# Editing a minibinder against an AAA family ATPase

Target, an AAA family ATPase: MIIEEVSPGQKALYELATNANGEPELTISVNDQSITVNLAEKEQDVEVLVDISLGEGGTLIEGIGKWYVATIIIPPRTYHMVDTGQVNENGEPIMVPEADHVNPDNIKLCLWGLPEATVPTEGGSL

Starting binder: NSNRRSSRRAARAARRLFRRLQRERAQAVIAELRRQIREVYQKSEEVQTAYLEAGGGADTEALLALLDNLADELIRLKRELKHYEAIDKELAQ

Folding the sequences together gives this model.
């Protein structure tokens, strides 16, 4: 995963994990709040930007809010060709496209500086 | 009749050209929307940075108002982008 810090200050905590289906999940945490994003479910044939923000009352939300916390940039889905084991009318192998598994190494996480009153849960002090 | 076959061939070619031009137009709009979206993120970064560097005690109401306006603009741009991405996908079929 490509990490970019886009403004000064303390950042949200993040954790990349694999779920029971083998899919990468990214958890963004601010204080005692967290949001988990399934990166495979978000992936499309176009670039996808997933925003994590602080909304009303400092609530952590997935979406555009009053203060950006994180922006997840997911590149377009890629495909590879798979031999079906069958041949067409001309004796040529029949090939079909299959989506590649999402690769977290190609996903960019932009981390924004948190407001002064917001502190990560471990080791942080204001 | 050779005139009818010529006319049908010309009509099919015109439809293919028109569809290709429509798709190129949609893709140009998508590229411009993505550029504008990057500009909004860049401006938001500058405003959030200015807010944080103000030391927490300065009058920063104008900076927060700018962030709200930029968020509204981003919502509008992402809605437009989604609309043109749907058009491009339909034209690709």

All structures and binding outcomes here were computed, not measured.

## Trial 1: Q48R + E85N

Binder Gln48 lay against target Trp67 and Trp112 and hydrogen-bonded to the Tyr68 backbone, while binder Glu85 touched target Val46. Predicted binding fell far below that of the reference, the best design so far (here the starting binder). No reliable pose emerged, leaving the cause unclear.

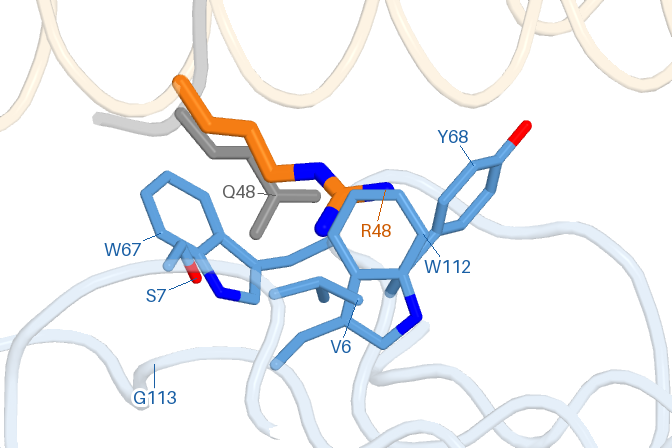
Q48R overlaid on the earlier pose near target Trp67, Tyr68 and Trp112, with the old side chain gray, the new orange and target residues blue. Throughout, dashed lines are the polar contacts of just the one model drawn; the text follows the consensus of the predictions, so the two can differ.

## Trial 2: Y51W

Binder Tyr51 rested on target Trp67. With Y51W, the modelled complex seemed more loosely bound. Tryptophan kept that contact and reached target Pro115, but binder Arg34 lost its salt bridge to target Glu47. The larger ring may have shifted the binder.

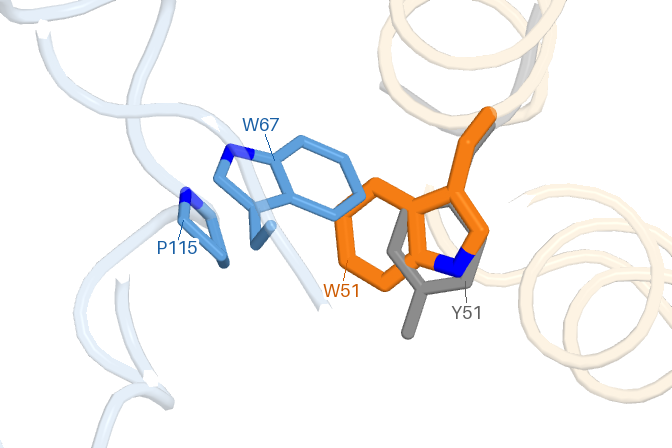
Y51W beside target Trp67 and Pro115.

## Trial 3: S44I

Binder Ser44 sat against target Tyr68 and Trp112. Predicted binding rose, and S44I was carried forward. Isoleucine touched the same rings, which probably favored its larger nonpolar surface over serine's hydroxyl.

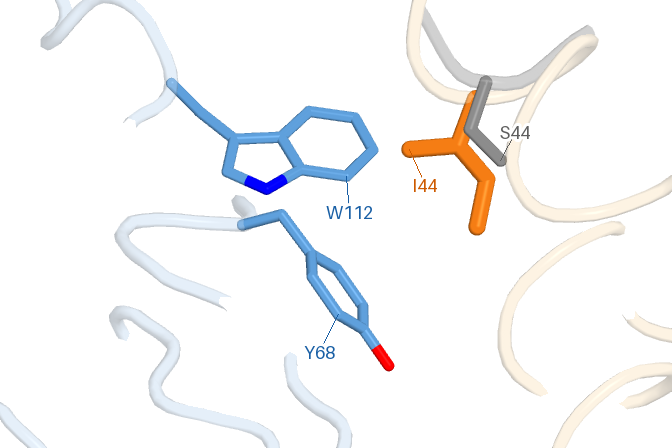
S44I beside target Tyr68 and Trp112.

## Trial 4: R38Y + E45A

Binder Arg38 had no lasting target contact, and binder Glu45 touched target Val6 and Trp112. The pair was predicted to tighten binding, and both edits joined the reference. Tyr38 hydrogen-bonded to target Glu47 and met Ile73, while Ala45 kept only the Val6 contact. Either the new ring or the removal of charge from nonpolar surroundings could have helped.

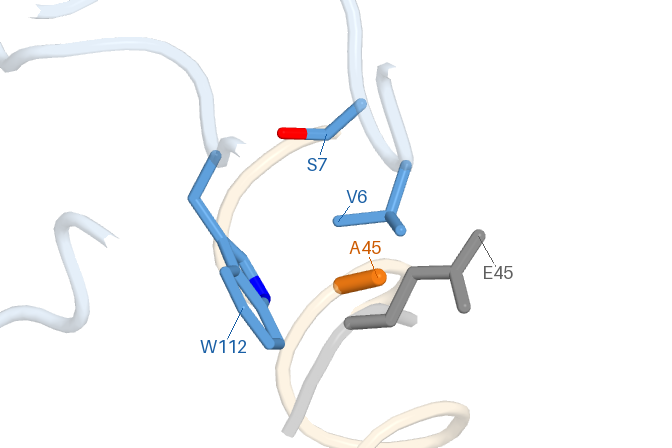
E45A near target Val6, Ser7 and Trp112.

## Trial 5: R34K + L67I

Binder Arg34 held target Glu47 through packing, a salt bridge and a backbone hydrogen bond. Binder Leu67 touched target Trp67. The computed result was parity with the reference, which stayed unchanged. Lys34 kept only the salt bridge and Ile67 still met Trp67, suggesting that similar chemistry sufficed.

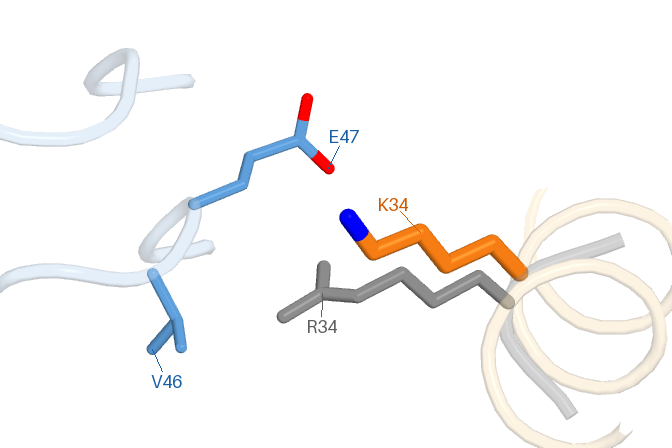
R34K near target Val46 and Glu47.

## Trial 6: I44Y + K78H

Binder Ile44 contacted target Tyr68 and Trp112, while binder Lys78 touched target Leu49 and formed a salt bridge with Asp51. The modelled complex seemed far more loosely bound. Tyr44 added hydrogen bonds to the backbone of target Lys66 and Tyr68, but His78 contacted target Ile64 instead, and binder Arg34 let go of target Glu47. Losing both salt bridges may have outweighed the additions.

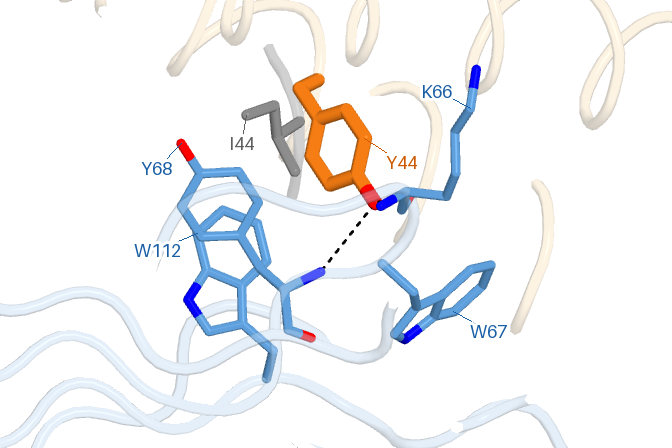
I44Y among target Lys66, Trp67, Tyr68 and Trp112.

## Trial 7: Q48E + L52P

Binder Gln48 touched target Trp67 and Tyr68, hydrogen-bonding to the latter's backbone, and binder Leu52 also touched Trp67. Predicted binding dropped sharply. Glu48 kept the backbone bond and added one to target Ser7, but Pro52 made no stable contact. Proline may have disrupted the first helix, or the new charge may have suited the aromatic patch poorly.

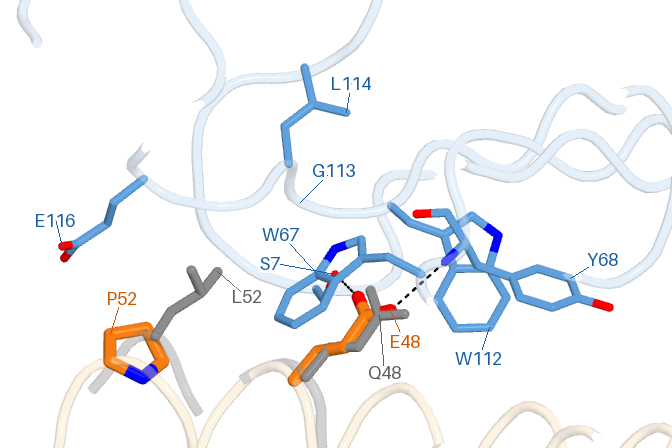
Q48E + L52P near target Ser7, Trp67 and Tyr68.

## Trial 8: L52Y + D68S

Binder Leu52 leaned on target Trp67, and binder Asp68 formed a salt bridge with target Lys66. The edits left expected affinity about the same and were not kept. Tyr52 moved to target Pro8, Gly9 and Glu116, while Ser68 disengaged. The bridge was perhaps dispensable, or the new packing offset its loss.

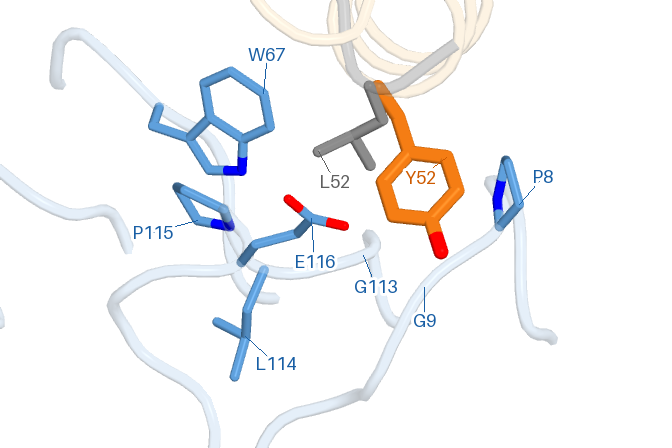
L52Y near target Pro8, Gly9, Trp67 and Glu116.

## Trial 9: Y41M

Binder Tyr41 touched target Leu49, Tyr68, Thr71 and Trp112 and hydrogen-bonded to Asp51. Predicted binding matched the reference, which stood. Methionine retained just Thr71 and Trp112, while binder Tyr38 picked up target Leu49. The hydrogen bond was apparently not essential.

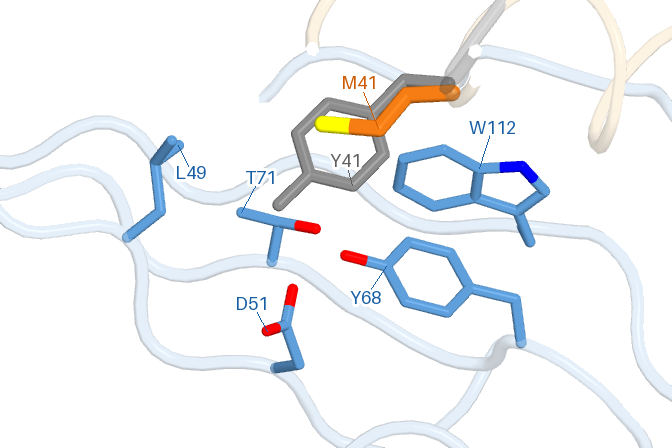
Y41M near target Asp51, Thr71 and Trp112.

## Trial 10: Y41H

This edit replaced the same well-connected binder tyrosine with a smaller, polar ring. The modelled complex seemed just as tightly bound, and tyrosine stayed. Histidine hydrogen-bonded to target Tyr68 and touched Thr71 and Trp112. All three side chains covered those last two residues, which may have been what mattered here.

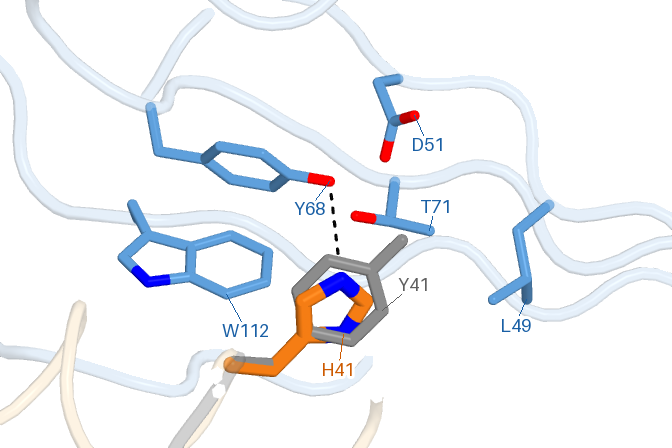
Y41H near target Tyr68, Thr71 and Trp112.

## Trial 11: L52M + L67F

Binder Leu52 and Leu67 both touched target Trp67. Predicted binding was flat, and neither edit was adopted. Met52 kept Trp67 and added target Leu114, while Phe67 shifted to target Gly65 and Lys66. This region seemed to accept different hydrophobic shapes.

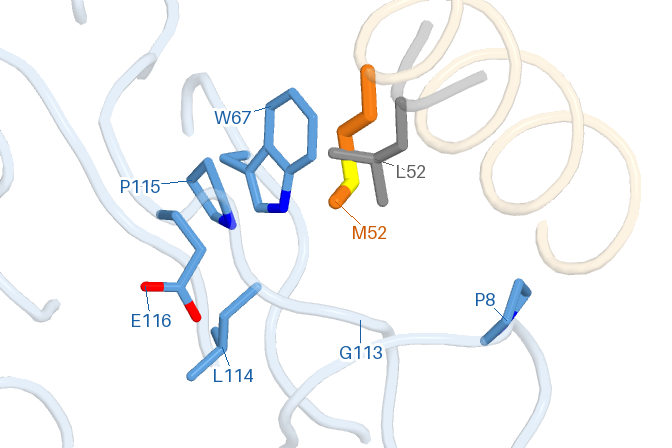
L52M near target Trp67 and Leu114.

## Trial 12: L74R

Binder Leu74 nestled against target Ile64 and Tyr68. L74R was predicted to leave the binder holding the target much less tightly. Arginine kept both contacts, hydrogen-bonded to Tyr68 and formed a salt bridge with target Asp51, while binder Lys78 lost target Leu49. The added bonds did not explain the drop. Burying a charge near Lys78, which already paired with Asp51, may have been costly.

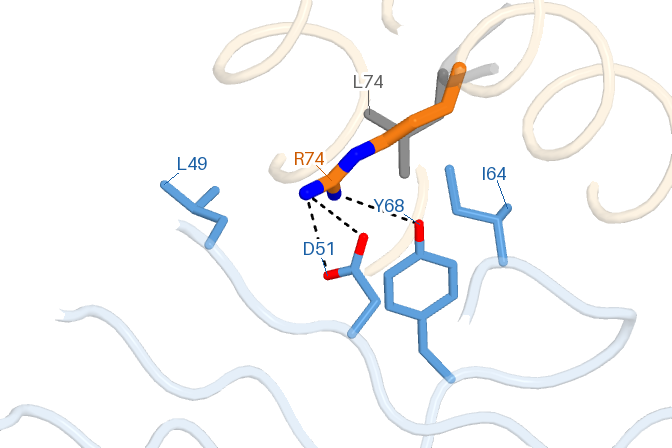
L74R near target Asp51, Ile64 and Tyr68.

## Trial 13: T49M + I75F

Binder Thr49 touched target Pro8, and binder Ile75 touched target Ile64. The computed outcome was level with the reference, so both edits were dropped. Each larger side chain kept its partner without finding another, so the extra bulk apparently added little.

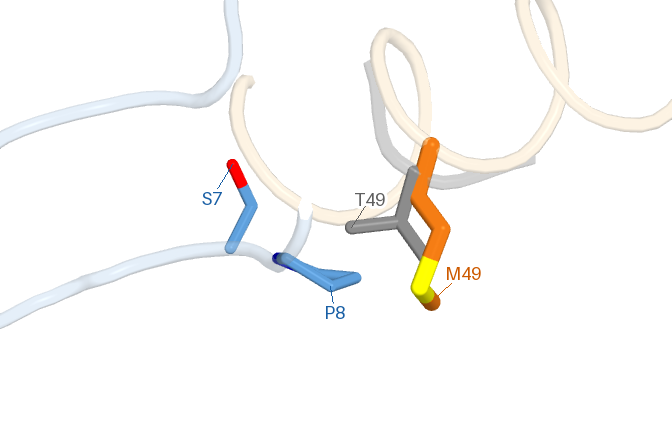
T49M near target Ser7 and Pro8.

## Trial 14: I44L + A45S

Binder Ile44 lay on target Tyr68 and Trp112, and binder Ala45 on target Val6. The modelled complex seemed about as tightly bound, and the reference stood. Leu44 touched only Tyr68, while Ser45 added a hydrogen bond to the Val6 backbone. Both changes may have been minor, or they may have cancelled.

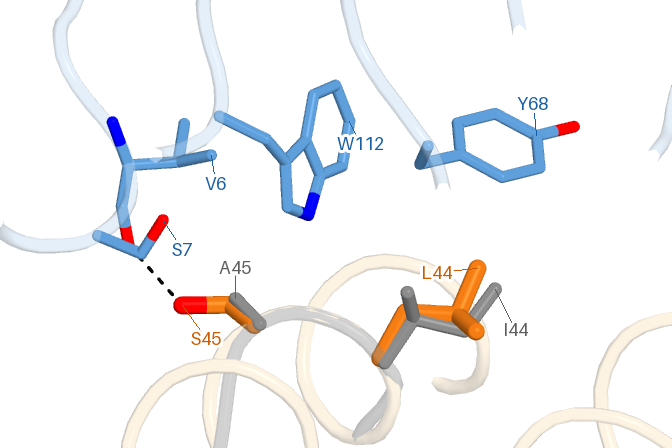
I44L + A45S near target Val6, Tyr68 and Trp112.

## Trial 15: L74A + E85P

Binder Leu74 contacted target Ile64 and Tyr68, and binder Glu85 contacted target Val46. Predicted binding fell steeply. Ala74 reached only Ile64, and Pro85 had no lasting partner. Thinner packing, a proline distorting the second helix, or both could have been responsible.

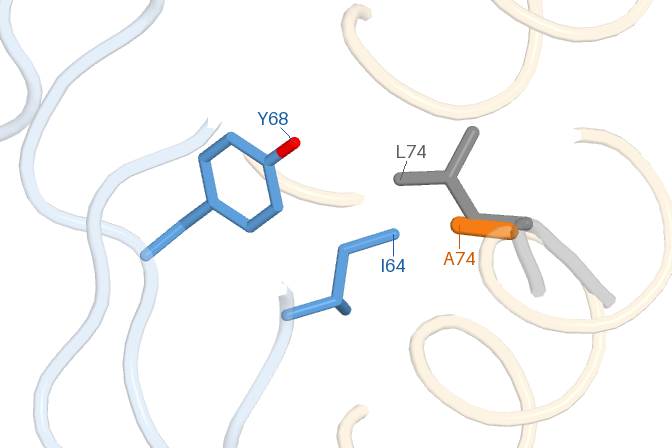
L74A beside target Ile64 and Tyr68.

## Trial 16: Y38E + I75F

Binder Tyr38 hydrogen-bonded to target Glu47 and touched Ile73, while binder Ile75 met target Ile64. Expected affinity barely changed, and the edits were set aside. Glu38 made no stable contact, and Phe75 again met Ile64. This hinted that the tyrosine's contacts were not crucial.

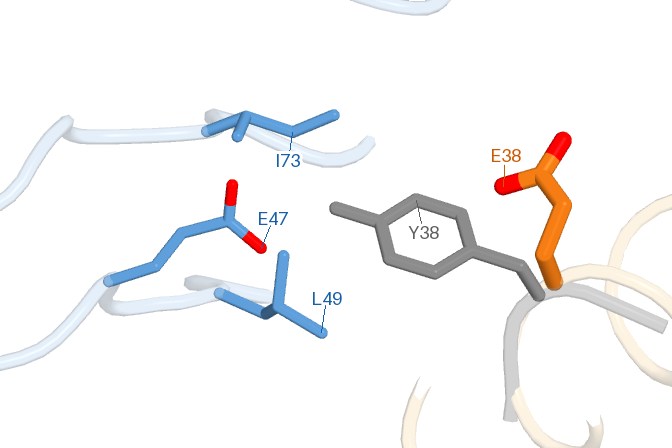
Y38E near target Glu47, Leu49 and Ile73.

## Trial 17: L74M + I75R

Binder Leu74 and Ile75 both touched target Ile64, with Leu74 also reaching Tyr68. The prediction was a gain over the reference, and both edits were kept. Met74 touched only Ile64, while Arg75 lay against that residue and hydrogen-bonded to its backbone. Arginine may have anchored this target loop while methionine kept the neighboring site nonpolar, though neither edit was tested alone.

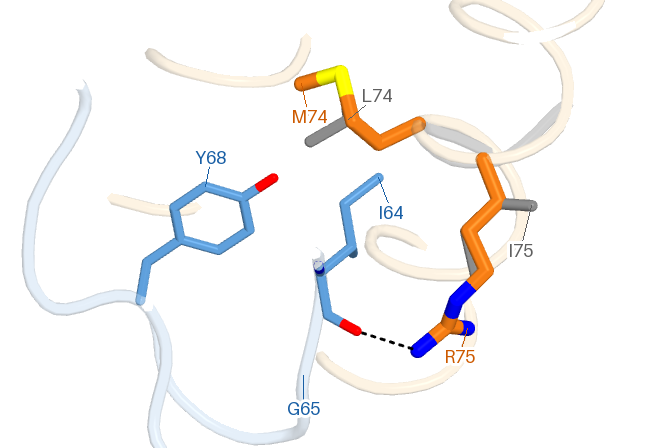
L74M + I75R near target Ile64, Gly65 and Tyr68.

## Trial 18: A45E + E85F

Binder Ala45 touched target Val6, and binder Glu85 touched target Val46. The modelled complex seemed more loosely bound. Both replacements kept those partners, but binder Tyr38 lost target Ile73 and binder Ile44 lost target Trp112. A cost for glutamate at position 45 would fit trial 4, although Phe85 could also have contributed.

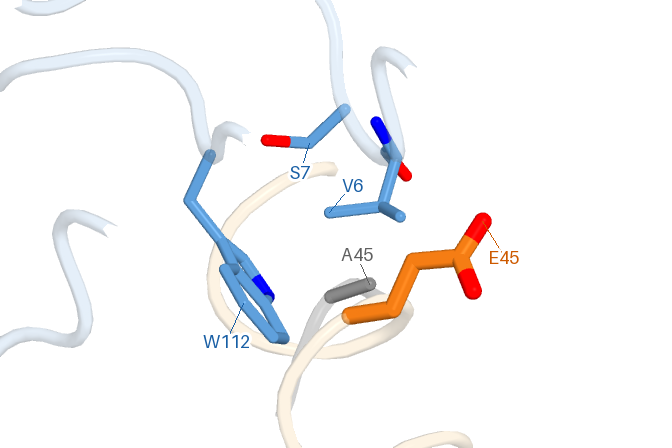
A45E near target Val6, Ser7 and Trp112.

## Trial 19: R9P + E46A

Neither Arg9 nor Glu46 of the binder had a lasting target contact. Predicted binding held level, and the reference was retained. The replacements also stayed off the target, probably explaining why even proline was tolerated.

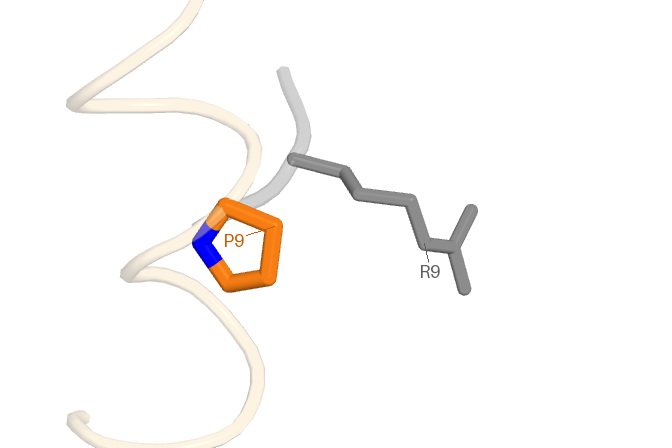
R9P, with no target residue close enough to draw.

## The final design and what the target wants

The best design, from trial 17, carried R38Y + S44I + E45A + L74M + I75R. It was predicted to bind far better than the starting binder, with a confidently modelled interface.

Final binder: NSNRRSSRRAARAARRLFRRLQRERAQAVIAELRRQIYEVYQKIAEVQTAYLEAGGGADTEALLALLDNLADEMRRLKRELKHYEAIDKELAQ

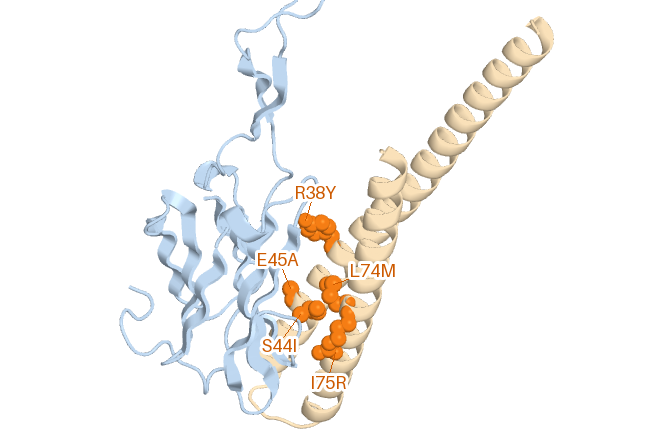
The final complex, with the target pale blue, the binder pale orange and the changed side chains as orange spheres.

The predictions favored covering target Trp67, Tyr68 and Trp112 with the binder's first helix. That meant an aliphatic residue at binder position 44, a small uncharged one at 45, Gln48 bonding to the target backbone, and tyrosine over tryptophan at 51. Position 41 accepted tyrosine, methionine or histidine, while 38, 49, 52 and 67 also tolerated alternatives.

On the second helix, they favored leucine or methionine at 74 against target Ile64, with the best design adding Arg75 to bond to that residue's backbone. Positive side chains at binder positions 34 and 78 paired with target Glu47 and Asp51 and seemed worth keeping.

The clearest thing to avoid was arginine at 74. Charge at 48, the I44Y + K78H pair, alanine at 74, proline at 52 and replacements for Glu85 also accompanied predicted losses, though only in combined edits. Extra contacts alone did not ensure better predicted binding.